# Designing a minibinder against carboxymuconolactone decarboxylase

The target is carboxymuconolactone decarboxylase from the Terrabacteria group.

Target sequence: MARISLEHRRTVFVRAMEWYSKRKYGDVLDPGKAALHHRGVLTTMLALEGSAARWSRLDPTLKALATMVTSTQVGCSWCMDFGFWEFHHRGVAPAKLRAVPGWRDSDVYTDLERAVMDYAESATATPPTVTDEQVERLRKDLSEAELVELTAQIALENYRSRTNAALGMTSQGFKQYCEVRPA

Starting binder sequence: STPEREFDVELLGIPFRFVLRPEKPYHPADLRFFRIFGRAMDAFARGDYRESERLFEEALDAVENA

Structure prediction before any mutation:
């Protein structure tokens, strides 16, 4: 249950944000409603999200798995729900997305995917526990540009997940859309 | 040669690409909305709130008159 009000007067600004959200995502996102209390935070996050959406050096599946592991570890149920929808929409295999919470016990991942997921957990730990050996493993398959994008994506998901979890955002049923609306 | 479900816009001087959900039909007014919306966000980020509000209203008009 949200820890702050999600209700807003329907100013031009709110109406535009709702239209954007409905058209882009099919629903008005609860994190967006929370952020509407602070227009500066909302607009900054939208700009960052728009810019980050153009990051294209990293393989989409690696990006998705790093993101989903991060949201799972932080415990953001909203992020896990929305992330499933978003990455399924981008063509990431549903089996790989579903297995993320128990990923260490699943056999659907490649060695590189496992190394990325392990790295995401280490980078998300508080304090972080990333080792030289993890980075060396990743560098066998990833360029420095790809590693920078991976790391930045993990940090971005920490921002999203910690913000959403702290404000009490919970699932809005995005994963269910994927289960009844194939991509 | 971008599919009608994809388009590029500029926000805060940075180009980025929007990808619409594949199950929703693309409409040309959507592109106009997103481009004006980006400009509205730029104006807001600069603190030009009057221009930002005008641009948000223009963006809404683009899709309400489609």
């Amino acid at each position: 249950m949200a820890r702050i009000s999600l209700e807003h007067r329907r100013t031009v600004f709110v109406r535009a944000m709702e239209w954007y959200s409905k058209r882009k995502y099919g629903d008005v996102l609860d994190p967006g409603k929370a952020a509407l209390h602070h227009r500066g935070v909302l607009t900054t996050m939208l700009a960052l999200e728009g810019s980050a959406a153009r990051w294209s050096r990293l393989d989409p599946t690696l990006k998705a798995l790093a993101t989903m592991v991060t949201s799972t570890q932080v415990g953001c149920s909203w992020c896990m729900d929305f992330g499933f929808w978003e990455f399924h929409h981008r063509g990431v295999a549903p089996a790989k997305l579903r297995a993320v919470p128990g990923w260490r016990d699943s056999d659907v991942y490649t060695d590189l995917e496992r190394a990325v997921m392990d790295y995401a957990e280490s980078a998300t730990a508080t304090p972080p526990t990333v080792t030289d050996e993890q980075v060396e493993r990743l560098r066998k398959d990833l360029s420095e540009a790809e590693l920078v994008e991976l790391t930045a994506q993990i940090a971005l998901e920490n921002y999203r997940s910690r913000t959403n979890a702290a404000l009490g955002m919970t699932s809005q049923g995005f994963k269910q859309y994927c289960e009844v609306r194939p991509a | 040669s971008t599919p009608e479900r994809e388009f590029d816009v500029e926000l805060l001087g940075i180009p980025f690409r929007f990808v619409l959900r594949p199950e929703k039909p693309y409409h040309p007014a959507d592109l106009r909305f997103f481009r004006i919306f980006g400009r509205a966000m730029d104006a807001f980020a600069r603190g030009d709130y009057r221009e930002s509000e005008r641009l948000f209203e223009e963006a809404l008009d683009a899709v309400e008159n489609a």

Every structure here, and every gain, loss or tie in binding, is computed rather than measured.

## The binder's helices and the loop before them

Binder L60, on the second helix, rests against target V12, R15 and A16. What does the mutation L60Q do?

Result: The candidate is predicted to bind far more weakly, and it cannot be placed reliably on the target. A polar amide is probably a poor substitute for leucine on this largely nonpolar patch. The starting sequence remains the working design.

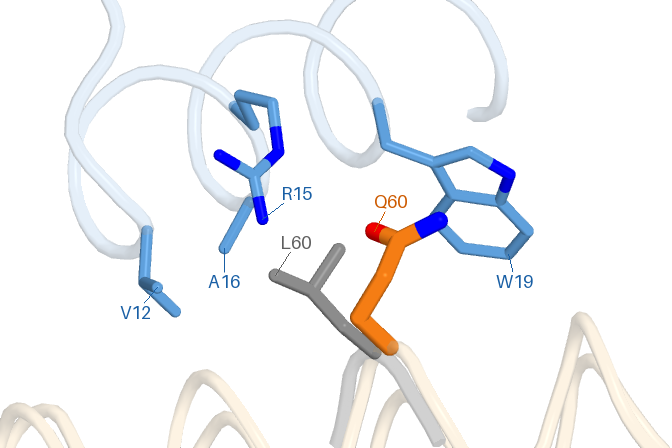
L60Q with target V12, R15, A16 and W19, showing the old side chain in gray, the new one in orange and target residues in blue. Here and below, any dashes link polar atoms that lie close in one sampled model; only those that persist from model to model count as bonds in the text.

Binder P22, in the loop, touches target H89, while binder F44, on the first helix, meets target R39, G40 and T43. How does P22Y+F44L fare?

Result: Predicted affinity is about the same, and neither mutation is kept. Y22 only grazes target R23 and K24, and L44 lies against target F13 and T43. Both positions seem tolerant, although opposing effects could be cancelling.

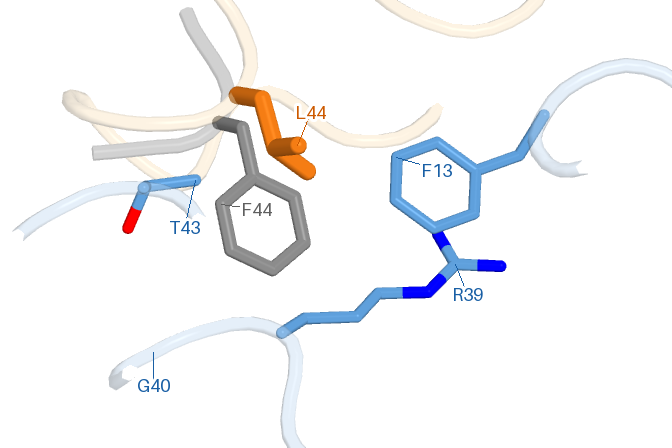
F44L with target F13, R39, G40 and T43.

On the binder's first helix, F34 contacts target W19, Y20 and R23, and binder F37 contacts target A16, M17, Y20 and L46. What happens with F34W+F37Y?

Result: Computed binding goes down sharply, with no trustworthy bound structure, so the pair is dropped. Tryptophan adds bulk and tyrosine adds a hydroxyl that needs a partner if buried. Either might disturb this close packing, and their effects cannot be separated.

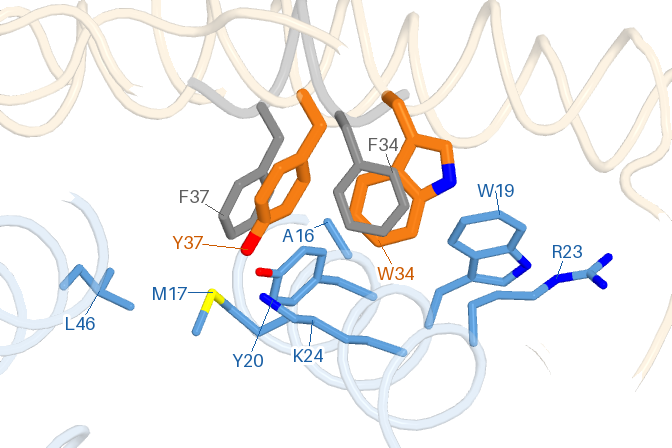
F34W+F37Y with target A16, M17, W19, Y20, R23, K24 and L46.

Binder R21 reaches from the loop to target K24, Y25 and W85. What comes of R21K, which keeps the positive charge?

Result: The prediction is essentially level, and the working design stays. K21 sits near the similarly charged target R90 instead of arginine's partners, and binder F44 loses target G40. Arginine's contacts apparently contribute little.

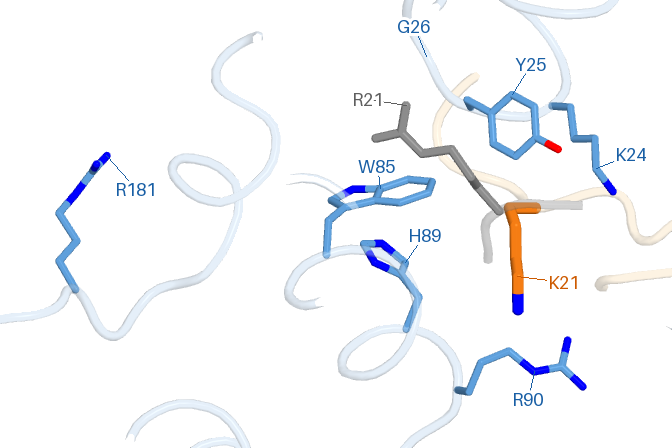
R21K with target K24, Y25, G26, W85, H89, R90 and R181.

What if R21K+F44L changes both the loop residue touching target K24, Y25 and W85 and the helix residue touching target R39, G40 and T43?

Result: Computed binding hardly moves, and the pair is not adopted. K21 just brushes target H89, while L44 meets target F13, R39 and T43. Binder P22 loses target H89, and binder F56 loses target M17. These contacts seem able to rearrange at little net cost.

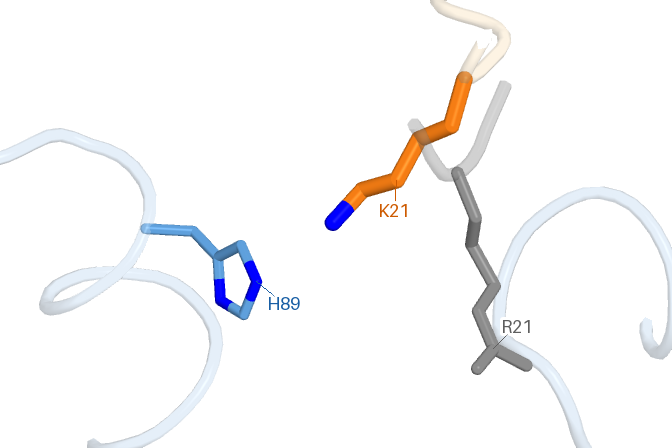
R21K with target H89, the old binder superimposed on the new pose.

Binder M41, on the first helix, lies against target T43 and L46. How does M41K compare?

Result: This candidate is predicted to bind worse and is set aside. Its placement is too uncertain to read contacts from. Lysine is long and flexible like methionine, but its charge is probably costly beside target L46.

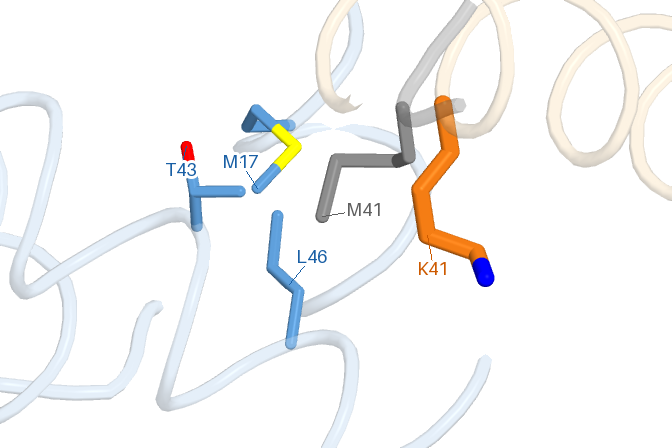
M41K with target M17, T43 and L46.

## Around target Y20, R23 and W85

The working design still has R21 against target K24, Y25 and W85. What does R21F bring?

Result: Predicted affinity increases, and R21F enters the working design. F21 nestles against target Y25, G26, W85 and Y177, with backbone hydrogen bonds to target R23 and K24. An uncharged, hydrophobic side chain probably suits these aromatic neighbours better than arginine or lysine. The gain comes even though binder R5 now approaches the positive target R23, and binder L11, F33 and F34 lose target A47, A16 and W19, respectively.

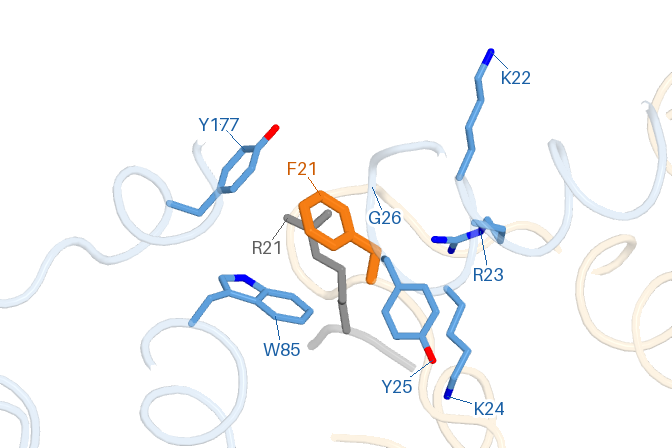
R21F with target K22, R23, K24, Y25, G26, W85 and Y177.

Binder D30, on the first helix, touches target R23 and forms a salt bridge with it. What follows from D30G?

Result: The candidate comes out far behind in the prediction, without a dependable bound arrangement, and D30 stays. Losing the salt bridge is a likely cause, though glycine may also destabilize the helix.

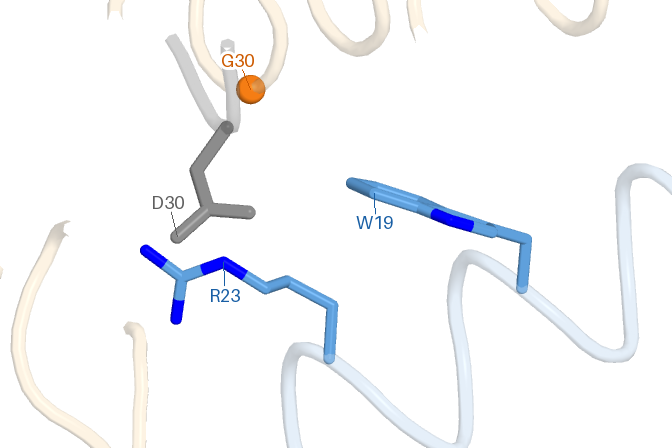
D30G with target W19 and R23.

Binder L11, on the first strand, now has no consistent target contact, while binder F34 touches target Y20 and R23. Where does L11M+F34M land?

Result: It is predicted to bind more tightly, and both mutations are carried forward. M11 also lacks a regular partner, and M34 keeps only target Y20. Elsewhere, binder L12 and I14 gain target L46 and A47, respectively, and binder R17 gains a backbone hydrogen bond to target K24. Binder R5 is no longer near target R23, while binder F16 loses target A47 and binder F21 loses a hydrogen bond to target R23. Flexible methionine may let the strands settle differently, but neither mutation can take the credit alone.

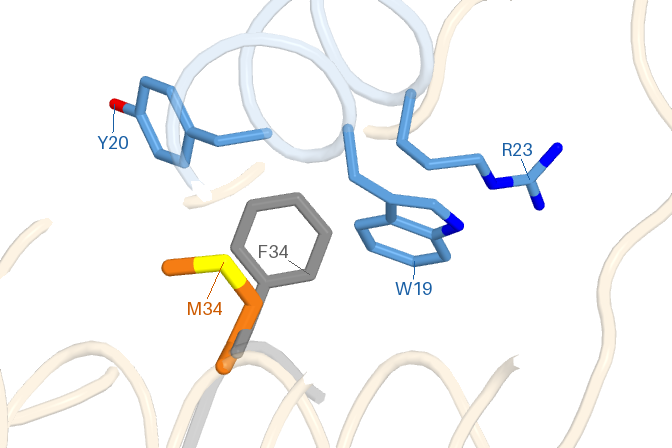
F34M with target W19, Y20 and R23.

## The strands, the loop and the helical face

Binder D8, on the first strand, forms a salt bridge with target R54. What is the effect of D8W?

Result: Predicted affinity is roughly unchanged, so D8 remains. W8 makes only glancing contact with target R54. Binder P15 and R17 lose their backbone hydrogen bonds to the target, and target R23 trades contact with binder F18 for packing with binder D30. This salt bridge appears dispensable, and the contacts do not explain why the losses cost so little.

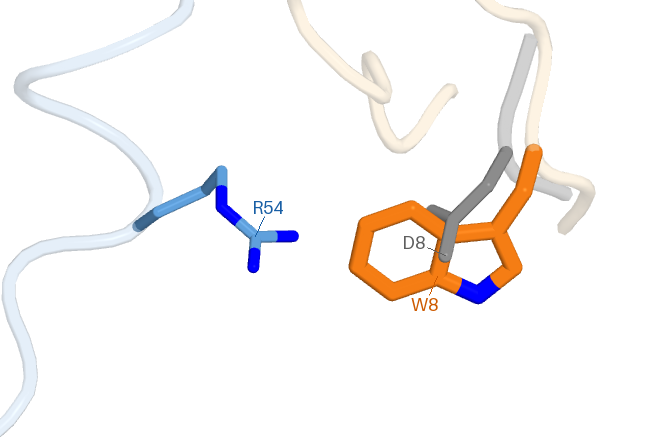
D8W with target R54.

Binder F37 now covers target A16, M17 and Y20. How does the smaller side chain of F37L do?

Result: The two designs come out about even in the prediction, and F37 is retained. L37 touches only target Y20, which suggests that nonpolar contact there is enough and a ring is optional.

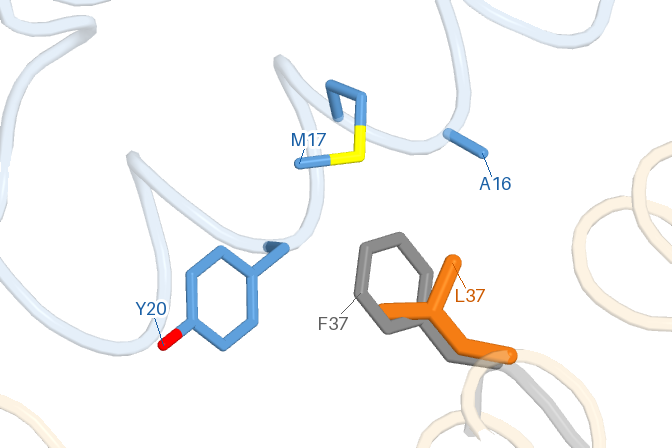
F37L with target A16, M17 and Y20.

Binder F21 contacts target K24, Y25, G26, W85 and Y177, and its backbone is hydrogen-bonded to that of target R23. What about F21L?

Result: Computed binding holds about steady, and the working design keeps F21. L21 still meets target K24, Y25 and W85, without the hydrogen bond. Binder K24 and D30 gain packing with target R23 as binder L20 loses it. Hydrophobic character seems to matter more than aromaticity at position 21.

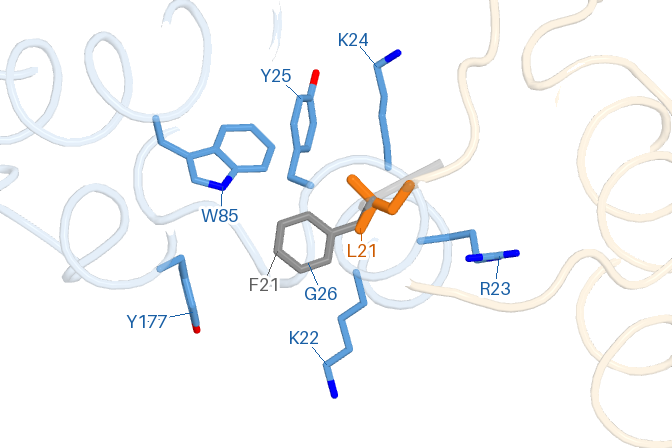
F21L with target K22, R23, K24, Y25, G26, W85 and Y177.

Binder F21 has those same partners, and binder F33, on the first helix, lies against target A16, W19 and Y20. What does F21K+F33W produce?

Result: Predicted affinity decreases greatly, and the pair is discarded. K21 keeps target W85 and forms a salt bridge with target E86, but gives up phenylalanine's other contacts. W33 keeps target W19 and Y20 but loses A16. Among other shifts, binder L20 and Y49 lose target R23 and R39, respectively. Returning a charge to position 21 plausibly hurts, but the larger ring at position 33 may share the blame.

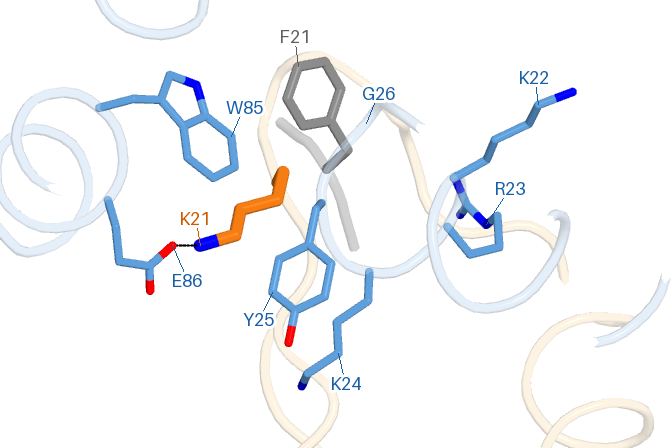
F21K with target K22, R23, K24, Y25, G26, W85 and E86.

Binder E53, on the second helix, sits against target V12. How does E53A turn out?

Result: Computed binding goes up, and E53A joins the working design. A53 scarcely reaches target V12, while binder D30 gains packing with target R23. The benefit may come from removing a charge beside a nonpolar residue, or from alanine's preference for helices.

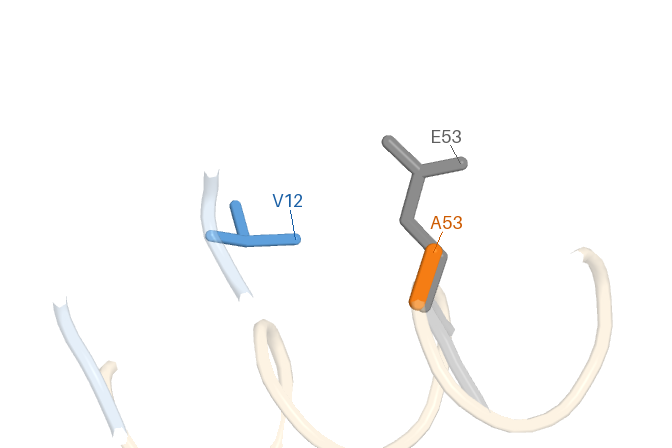
E53A with target V12.

Binder F16, on the second strand, lies over target L46 and G50. What happens with F16K?

Result: The candidate is predicted to bind more weakly, so F16 stays. K16 keeps target G50 and forms a hydrogen bond to target Y20, but no longer touches target L46. Binder F18, D30 and E57 also lose target R23, W19 and V12, respectively. The new hydrogen bond probably cannot repay the lost nonpolar packing.

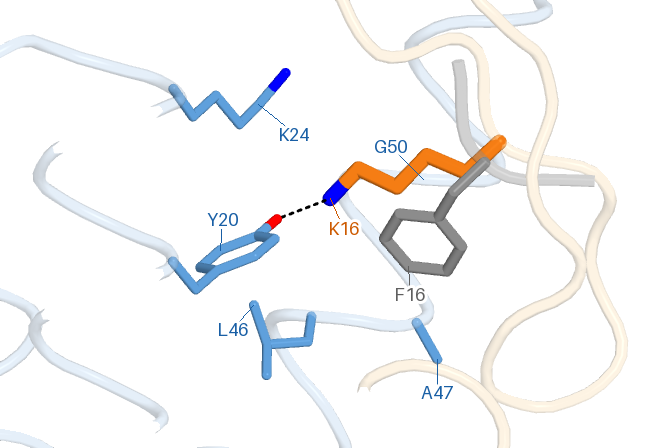
F16K with target Y20, K24, L46, A47 and G50.

On the binder's first helix, L31 has no lasting target contact, and F44 now meets target F13, R39 and T43. How does L31R+F44Y compare?

Result: It comes out ahead in the prediction and becomes the working design. R31 has no regular target partner either, and Y44 keeps the same neighbours. Binder F21 gains packing with target K24, and binder K24 moves against target R23 despite their like charges. Binder D30 loses packing with target W19 and R23. These contacts do not clearly explain the gain. More polar side chains may suit partly exposed positions, but neither mutation is tested alone.

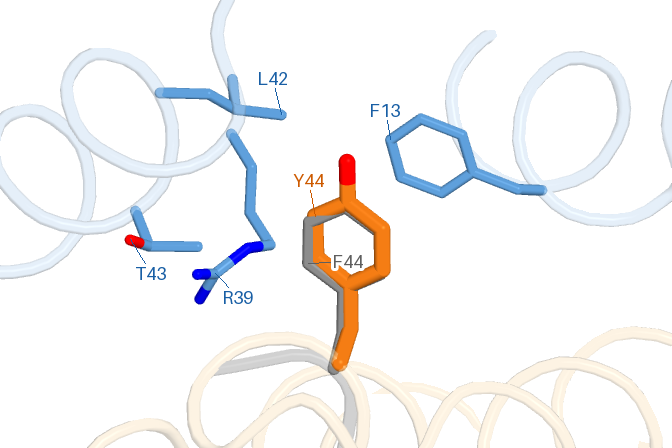
F44Y with target F13, R39, L42 and T43.

## The interface as a whole

The best design carries L11M+R21F+L31R+F34M+F44Y+E53A. It is predicted to bind far better than the start, and its interface is modelled with confidence.

Final binder sequence: STPEREFDVEMLGIPFRFVLFPEKPYHPADRRFMRIFGRAMDAYARGDYRESARLFEEALDAVENA

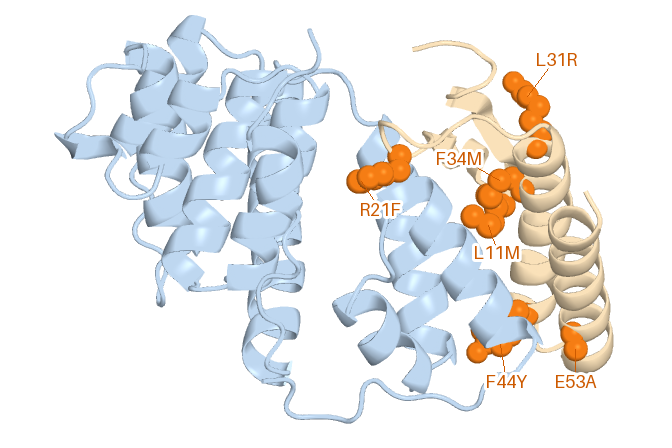
The whole final complex, with the target in pale blue, the binder in pale orange and side chains that differ from the start as orange spheres.

What, then, does this target want from a binder? The predictions favor a broad nonpolar face against its helices. Binder L60 covers target V12 and A16, binder F33, M34 and F37 gather around target Y20, and binder F16 covers target L46 and G50. Leucine serves about as well as phenylalanine at binder position 37, methionine is preferred to lysine at 41, and alanine to glutamate at 53. In the binder's loop, position 21 favors a hydrophobic side chain, phenylalanine or leucine, against target Y25 and W85.

Among polar contacts, the predictions favor keeping binder D30 opposite target R23, whereas the salt bridge from binder D8 to target R54 looks replaceable. Binder position 44 accommodates phenylalanine, leucine or tyrosine in the combinations tried. L11M+F34M and L31R+F44Y are supported only as pairs.

The changes to avoid, by these predictions, are polar or charged side chains at the binder's nonpolar positions 16, 41 and 60, a positive charge at 21, glycine at 30, and enlarging the rings at 34 and 37 together.